Editing a minibinder against an Acinetobacter KTSC domain-containing protein

The target was a KTSC domain-containing protein from Acinetobacter.

Target sequence: MNEDLLTLRLAVQNALLGYTTHELRAVYVKISNKIIYLTMIFDGEISEYWSEIAPEIGTEIISHFSNHSIHENFMRKDYPEKLNFPDFICVYKRYEK

Starting binder: SLEEENERLRLAFVRVMKDVKEGFPELREVVDKQENKEKAAKLLREFKKKVLKEIRDLHNMPGEPKEKKKLLQELAKKVKEGGKEARREIENQ

All structures and outcomes here were computed rather than measured, with each effect judged by comparing predicted interfaces.

The first round made M17R in the binder's first helix, and predicted affinity fell sharply below that of the starting design, the initial baseline. Met17 had rested against the target's Thr59 and Glu60, whereas the arginine variant could not be placed reliably. The site probably suited a flexible, nonpolar side chain better than a charged one, even beside a glutamate.

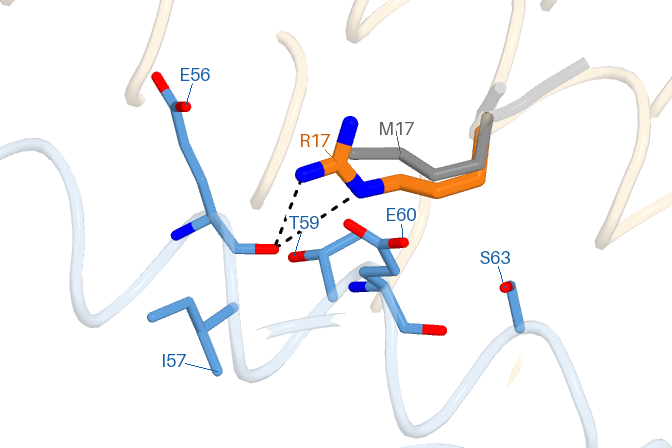
M17R near target Glu56, Thr59, Glu60 and Ser63, with the old side chain gray, the new one orange and target residues blue. In every panel, a dashed line is a polar contact in that particular model; the discussion ignores those that don't recur across predictions.

Round two, R45Y in the second helix, was a predicted regression from the baseline. The binder's Arg45 had formed salt bridges with the target's Glu48 and Glu52. Tyrosine still lay against Glu52 but made neither bridge, which suggested that packing alone could not replace charge pairing in this pose.

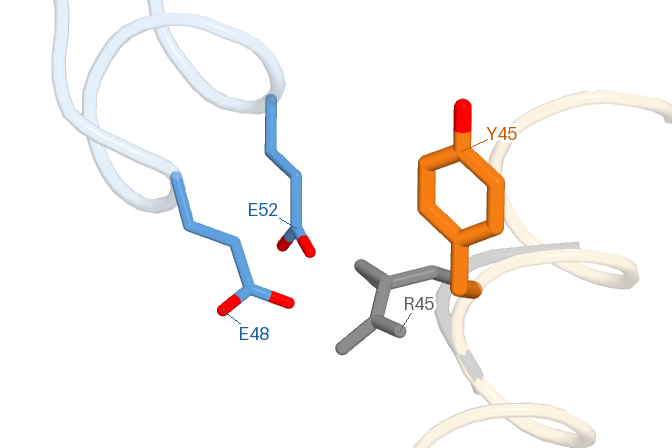
R45Y beside target Glu48 and Glu52.

In round three, R45F and R56K together greatly reduced modelled binding, leaving no dependable pose. The edits removed both the arginine that paired with target Glu48 and Glu52 and the binder's Arg56, also in the second helix. Arg56 had hydrogen-bonded to the target's Thr59 and Pro55 backbone while forming a salt bridge with Glu72. Lysine keeps the charge but lacks arginine's broad, branched tip, so it may have served those partners poorly, although the two edits' effects could not be separated.

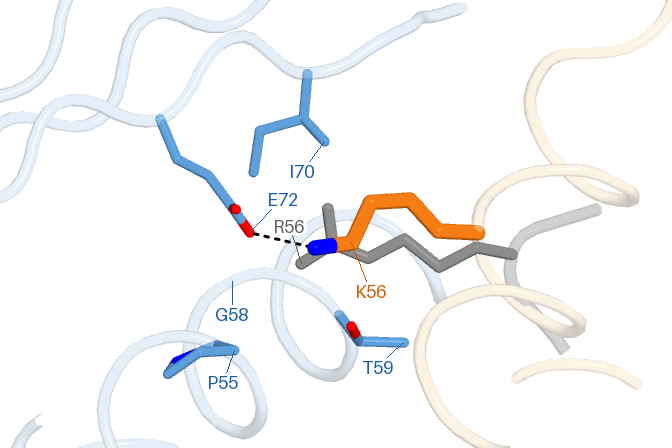
R56K with target Pro55, Thr59 and Glu72.

Following K21W and K48L in round four, predicted binding was much reduced. The binder's Lys21, in the first helix, had touched target Tyr19 and paired with Glu60, while its Lys48, in the second, had paired with target Glu56. The variant had no trustworthy placement. Losing two positive charges opposite an acidic surface was a plausible cause, as was the bulk of tryptophan.

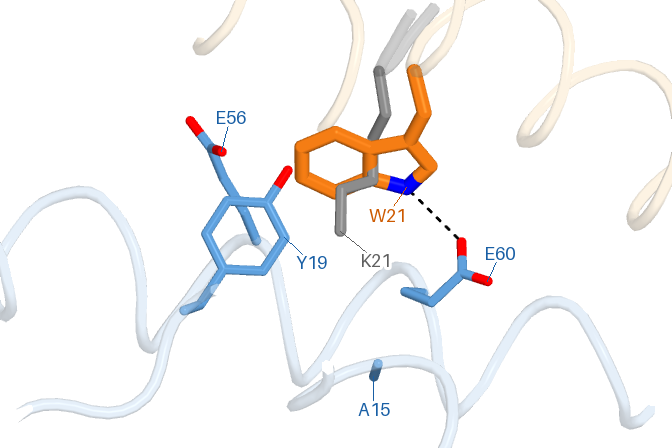
K21W near target Tyr19, Glu56 and Glu60.

For R56Y, in round five, computed binding was far lower, and the binder's position became uncertain. This time the binder's Arg56 was changed alone. A rigid, neutral tyrosine could not pair by charge with target Glu72, and presumably could not reproduce the hydrogen bonds to both Pro55 and Thr59.

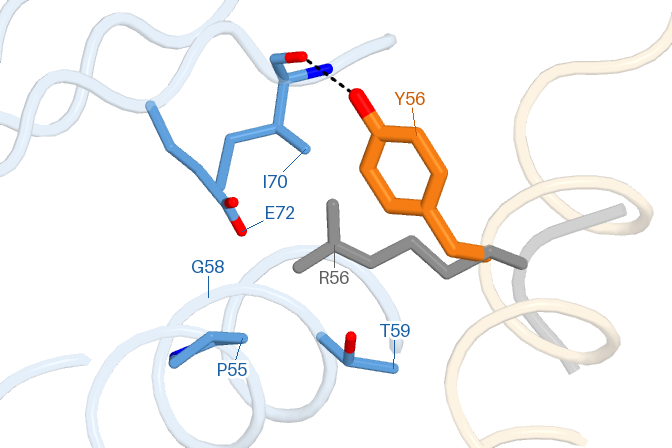
R56Y among target Pro55, Thr59, Ile70 and Glu72.

As a result of L52V and R56Q in round six, much predicted affinity was lost. Leu52, in the binder's second helix, had lain against target Glu56 and Thr59; the shorter valine met Pro55 and Glu56. The binder's Gln56 hydrogen-bonded to target Thr59 and Glu72 and touched Ile70, but lacked the salt bridge and the bond to the Pro55 backbone. The bridge from binder Arg45 to target Glu52 also disappeared. Neutral hydrogen bonds may have been a poor substitute for arginine, though the valine could have shared the blame.

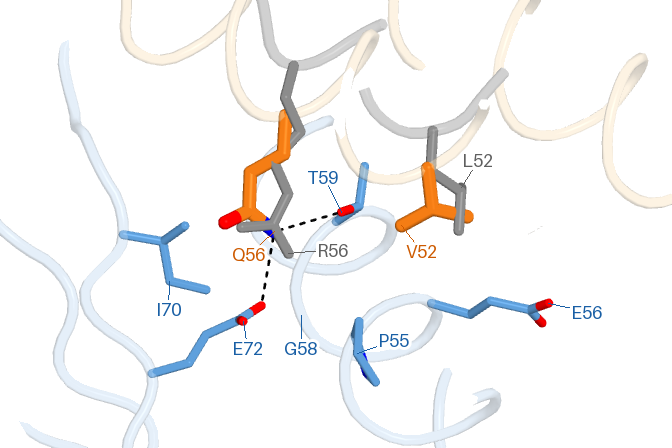
R56Q and L52V with target Pro55, Glu56, Thr59, Ile70 and Glu72.

When V14Q and K80R were made in round seven, predicted affinity climbed. Val14, in the binder's first helix, had simply leaned on target His64. Glutamine lay against both Ser63 and His64, and its amide hydrogen-bonded to His64 and the Ser63 backbone. Binder Arg10 also reached target Phe65 and Ser66, while binder Phe24 and Ile55 lost contacts. Position 80, in the third helix, had no lasting contact before or after. The new hydrogen bonds offered the more visible explanation, but neither edit was tested alone. Both entered the baseline.

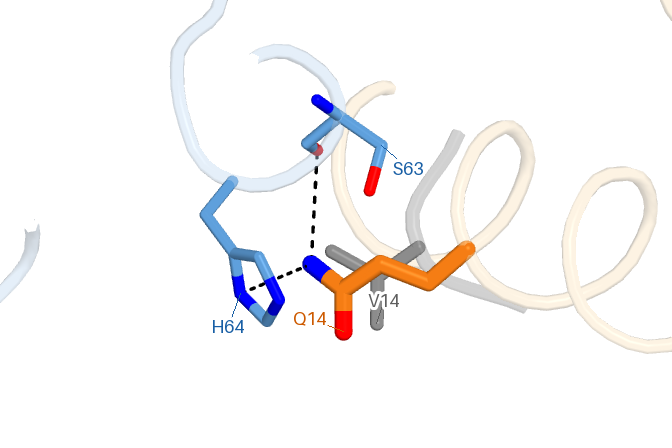
V14Q beside target Ser63 and His64.

Round eight, M17F, was a large predicted step back from the new baseline. Phenylalanine kept methionine's contacts with target Thr59 and Glu60 and added Glu56, so the contacts did not explain the loss. Taken with M17R, it suggested that this site favored a side chain both nonpolar and pliable.

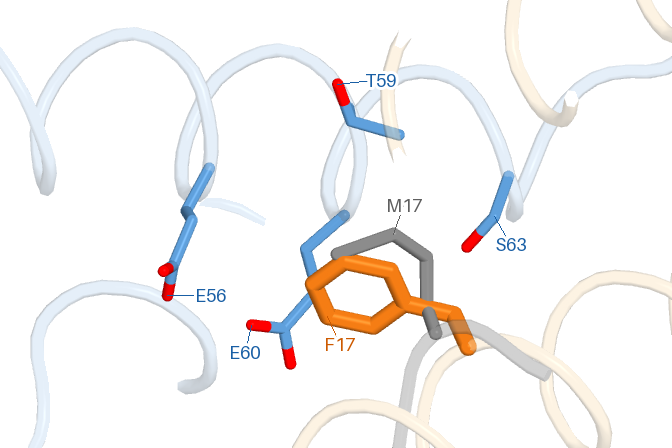
M17F with target Glu56, Thr59, Glu60 and Ser63.

In round nine, V30L in the first helix boosted modelled binding. Neither valine nor leucine steadily touched the target. Elsewhere, binder Arg28 gained a salt bridge to target Glu52, binder Lys48 replaced Arg45 in packing against that glutamate, and binder Ile55 returned to target Thr59. The larger leucine may have adjusted how the helices sat together. V30L was carried forward.

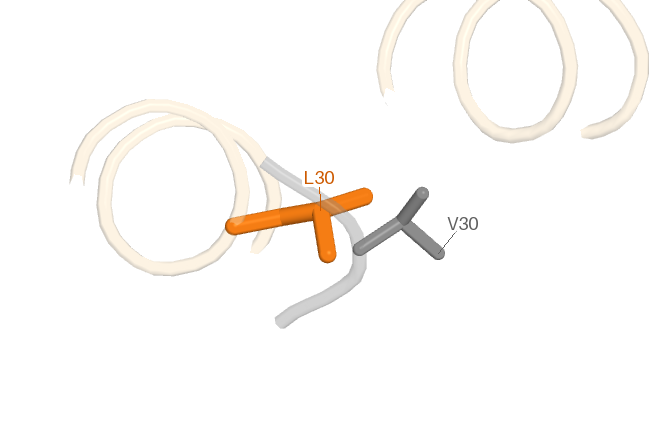
V30L, with no target residue near enough to draw.

Following A86V in the third helix, in round ten, predicted binding was reduced. Neither side chain held a contact with the target. Binder Phe24 and Arg45 regained packing against target Glu56 and Glu52, respectively, while binder Lys48 lost its packing against Glu52. These exchanges gave no clear reason, though branched valine generally suits a helix less well than alanine.

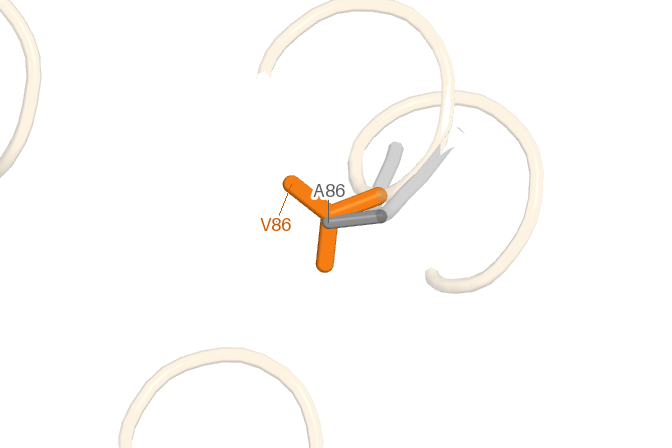
A86V, with no target residue in range of the view.

For L71F with K84I, in round eleven, computed binding was far lower. Both positions lay in the third helix, without a stable target contact in either version. Binder Arg45 even recovered its bridge to target Glu52, although binder Lys48 no longer packed there. The contacts did not account for so large a drop; a disturbance within the helical bundle was one possibility.

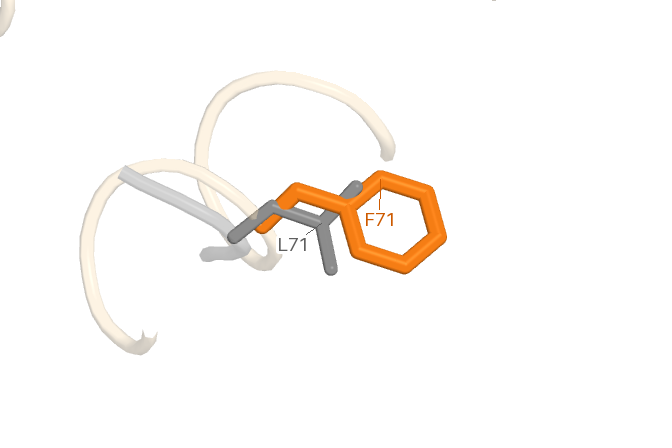
L71F, with no target residue close enough to show.

As a result of E67L in round twelve, predicted affinity was gained. This third-helix position had no steady target contact as glutamate or leucine, yet the binder shifted on the target. In its first helix, Asn6 lost packing against target Ser66, and Arg10 against His64 and Phe65. In its second, Leu44 settled against target Glu52, and Arg45 against Ser51 and Glu52. Removing a negative charge might have eased the approach to an acidic target, but the cause remained unclear. E67L joined the baseline.

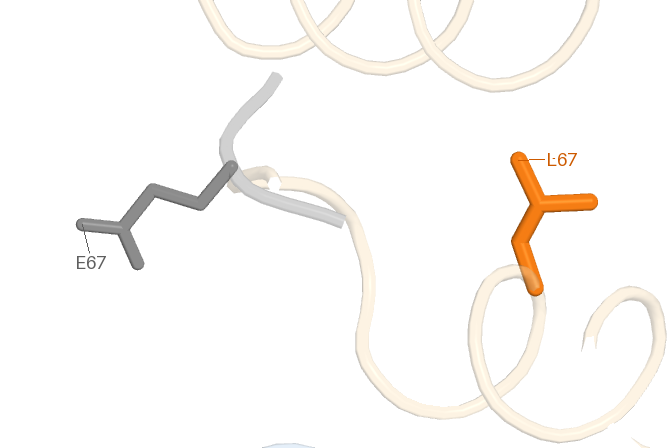
E67L with the old binder laid onto the new pose and no target residue near enough to draw.

When L72K was made in round thirteen, predicted affinity was roughly preserved. In the shifted pose, Leu72 of the binder's third helix rested on target Ser63. Lysine kept that contact and added hydrogen bonds to the target backbone at Ile62 and Phe65. The cost of taking a charged group out of water may have offset them. The baseline kept leucine.

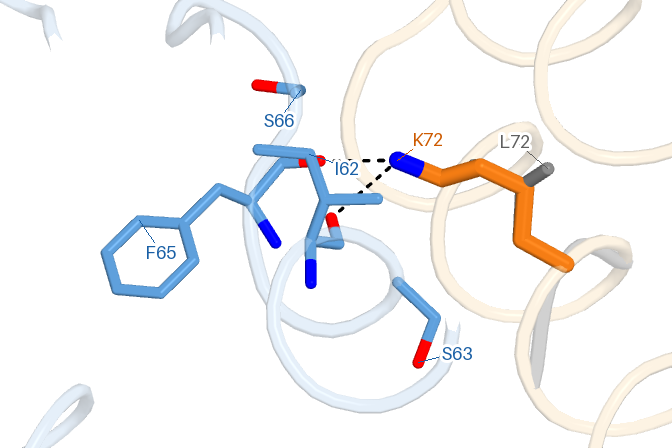
L72K near target Ile62, Ser63, Phe65 and Ser66.

Round fourteen, K68E with R80D in the third helix, was a severe predicted regression, with no reliable pose. The binder's Lys68 had lain against target Ser66 and bonded to its backbone. Its Arg80 was by now well engaged, hydrogen-bonding to the target backbone at Asn14, Ala15 and Leu17, touching Tyr19 and pairing with Glu60. Carboxylates cannot donate such bonds, and aspartate would probably repel Glu60, but each edit's share was unknown.

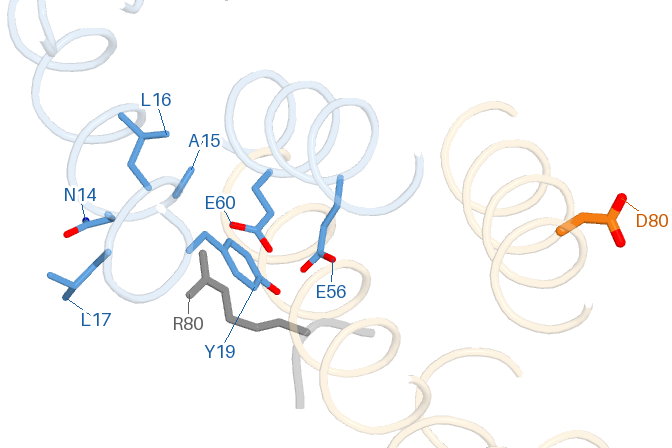
R80D laid onto the earlier design's pose, near target Asn14, Ala15, Leu17, Tyr19 and Glu60.

In round fifteen, K42Y did not appreciably alter modelled binding. Lysine and tyrosine alike only grazed target Glu48 from the second helix, so the position seemed too peripheral for the swap to matter. The edit was not kept.

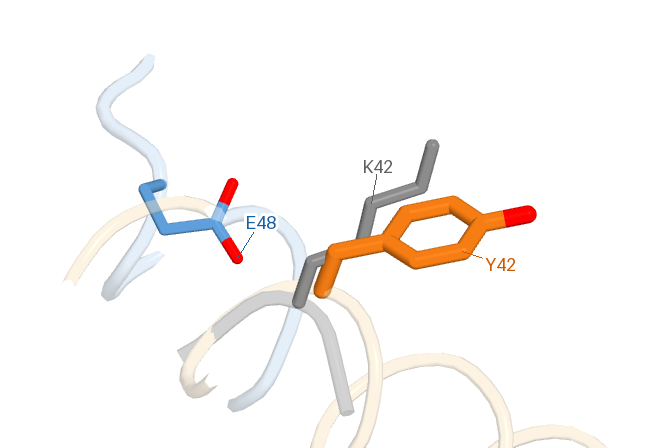
K42Y beside target Glu48.

Following R45F alone in round sixteen, predicted binding was essentially unaltered. Phenylalanine kept the packing against target Ser51 and Glu52 but gave up the contact and salt bridge with Glu48. The contrast with R45Y may have reflected the changed pose: target Glu52 now paired with the binder's Lys48 and Arg87, leaving Arg45 less to lose. Arginine stayed in the baseline.

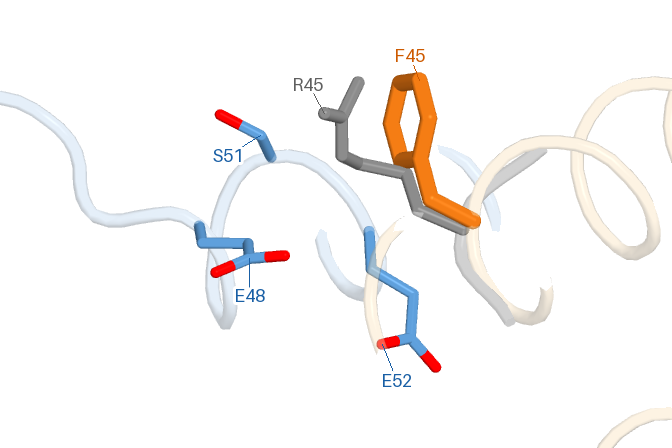
R45F with target Glu48, Ser51 and Glu52.

For K68E with A76L, both in the third helix, computed binding in round seventeen was far lower. The binder's Glu68 lost lysine's hydrogen bond and only brushed target Ser66, and its neighbor Lys69 came away from target Phe65 and Ser66. Binder Ala76 had scarcely reached target Glu60, whereas leucine pressed against Thr59. Both variants carrying K68E fared badly, which cast suspicion on the charge reversal, but it was never isolated and the leucine's bulk could also have mattered.

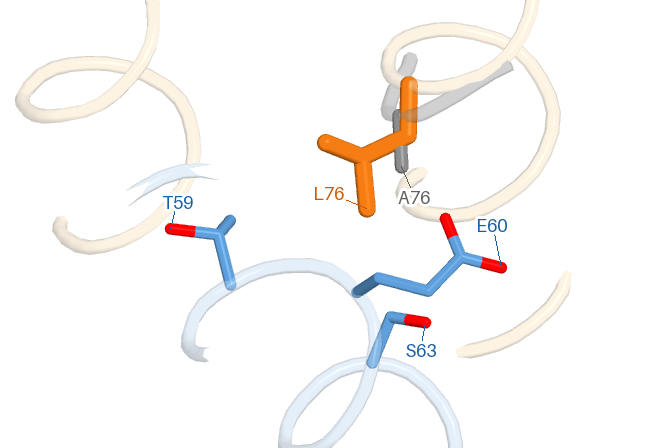
A76L near target Thr59, Glu60 and Ser63.

The best design was the baseline from round twelve, carrying V14Q, V30L, E67L and K80R. It was predicted to bind far better than the start, through a confidently modelled interface on its second and third helices.

Final binder: SLEEENERLRLAFQRVMKDVKEGFPELRELVDKQENKEKAAKLLREFKKKVLKEIRDLHNMPGEPKLKKKLLQELAKKVREGGKEARREIENQ

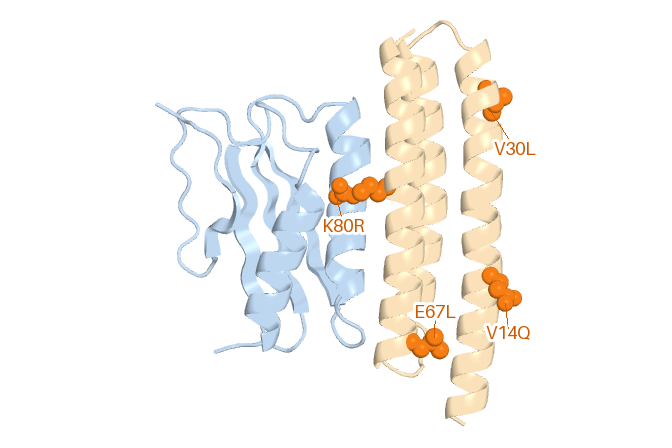
The final complex, with the target pale blue, the binder pale orange and the side chains changed from the start as orange spheres.

Overall, the predictions favored a binder that met this target's glutamates with positive charges and its exposed backbone with hydrogen-bond donors. Binder Arg56 was the clearest case, joining target Pro55, Thr59 and Glu72; every variant that replaced it fared far worse. In the final pose, binder Lys48 paired with target Glu52 and Glu56, and binder Arg87 with Glu52. Binder Arg80 linked target Glu60 to the backbone around Ala15, while binder Lys68 and Gln73 bonded to the target backbone at Ser66 and Ser63, and binder His59 at Phe65. The binder's nonpolar Leu52 and Ile55 covered target Thr59.

The predictions tolerated aromatic residues at binder positions 42 and 45 and lysine at 72 in the final pose. They favored leucine at 30 and 67, away from direct contact, and Gln14 introduced together with Arg80. They argued against arginine or phenylalanine in place of Met17 in the earlier pose, against stripping the charges from 21 and 48 together, and against the combinations that put acidic residues at 68 or 80. Nonpolar edits away from the interface were no general recipe either, since A86V and the L71F and K84I pair both lowered predicted binding.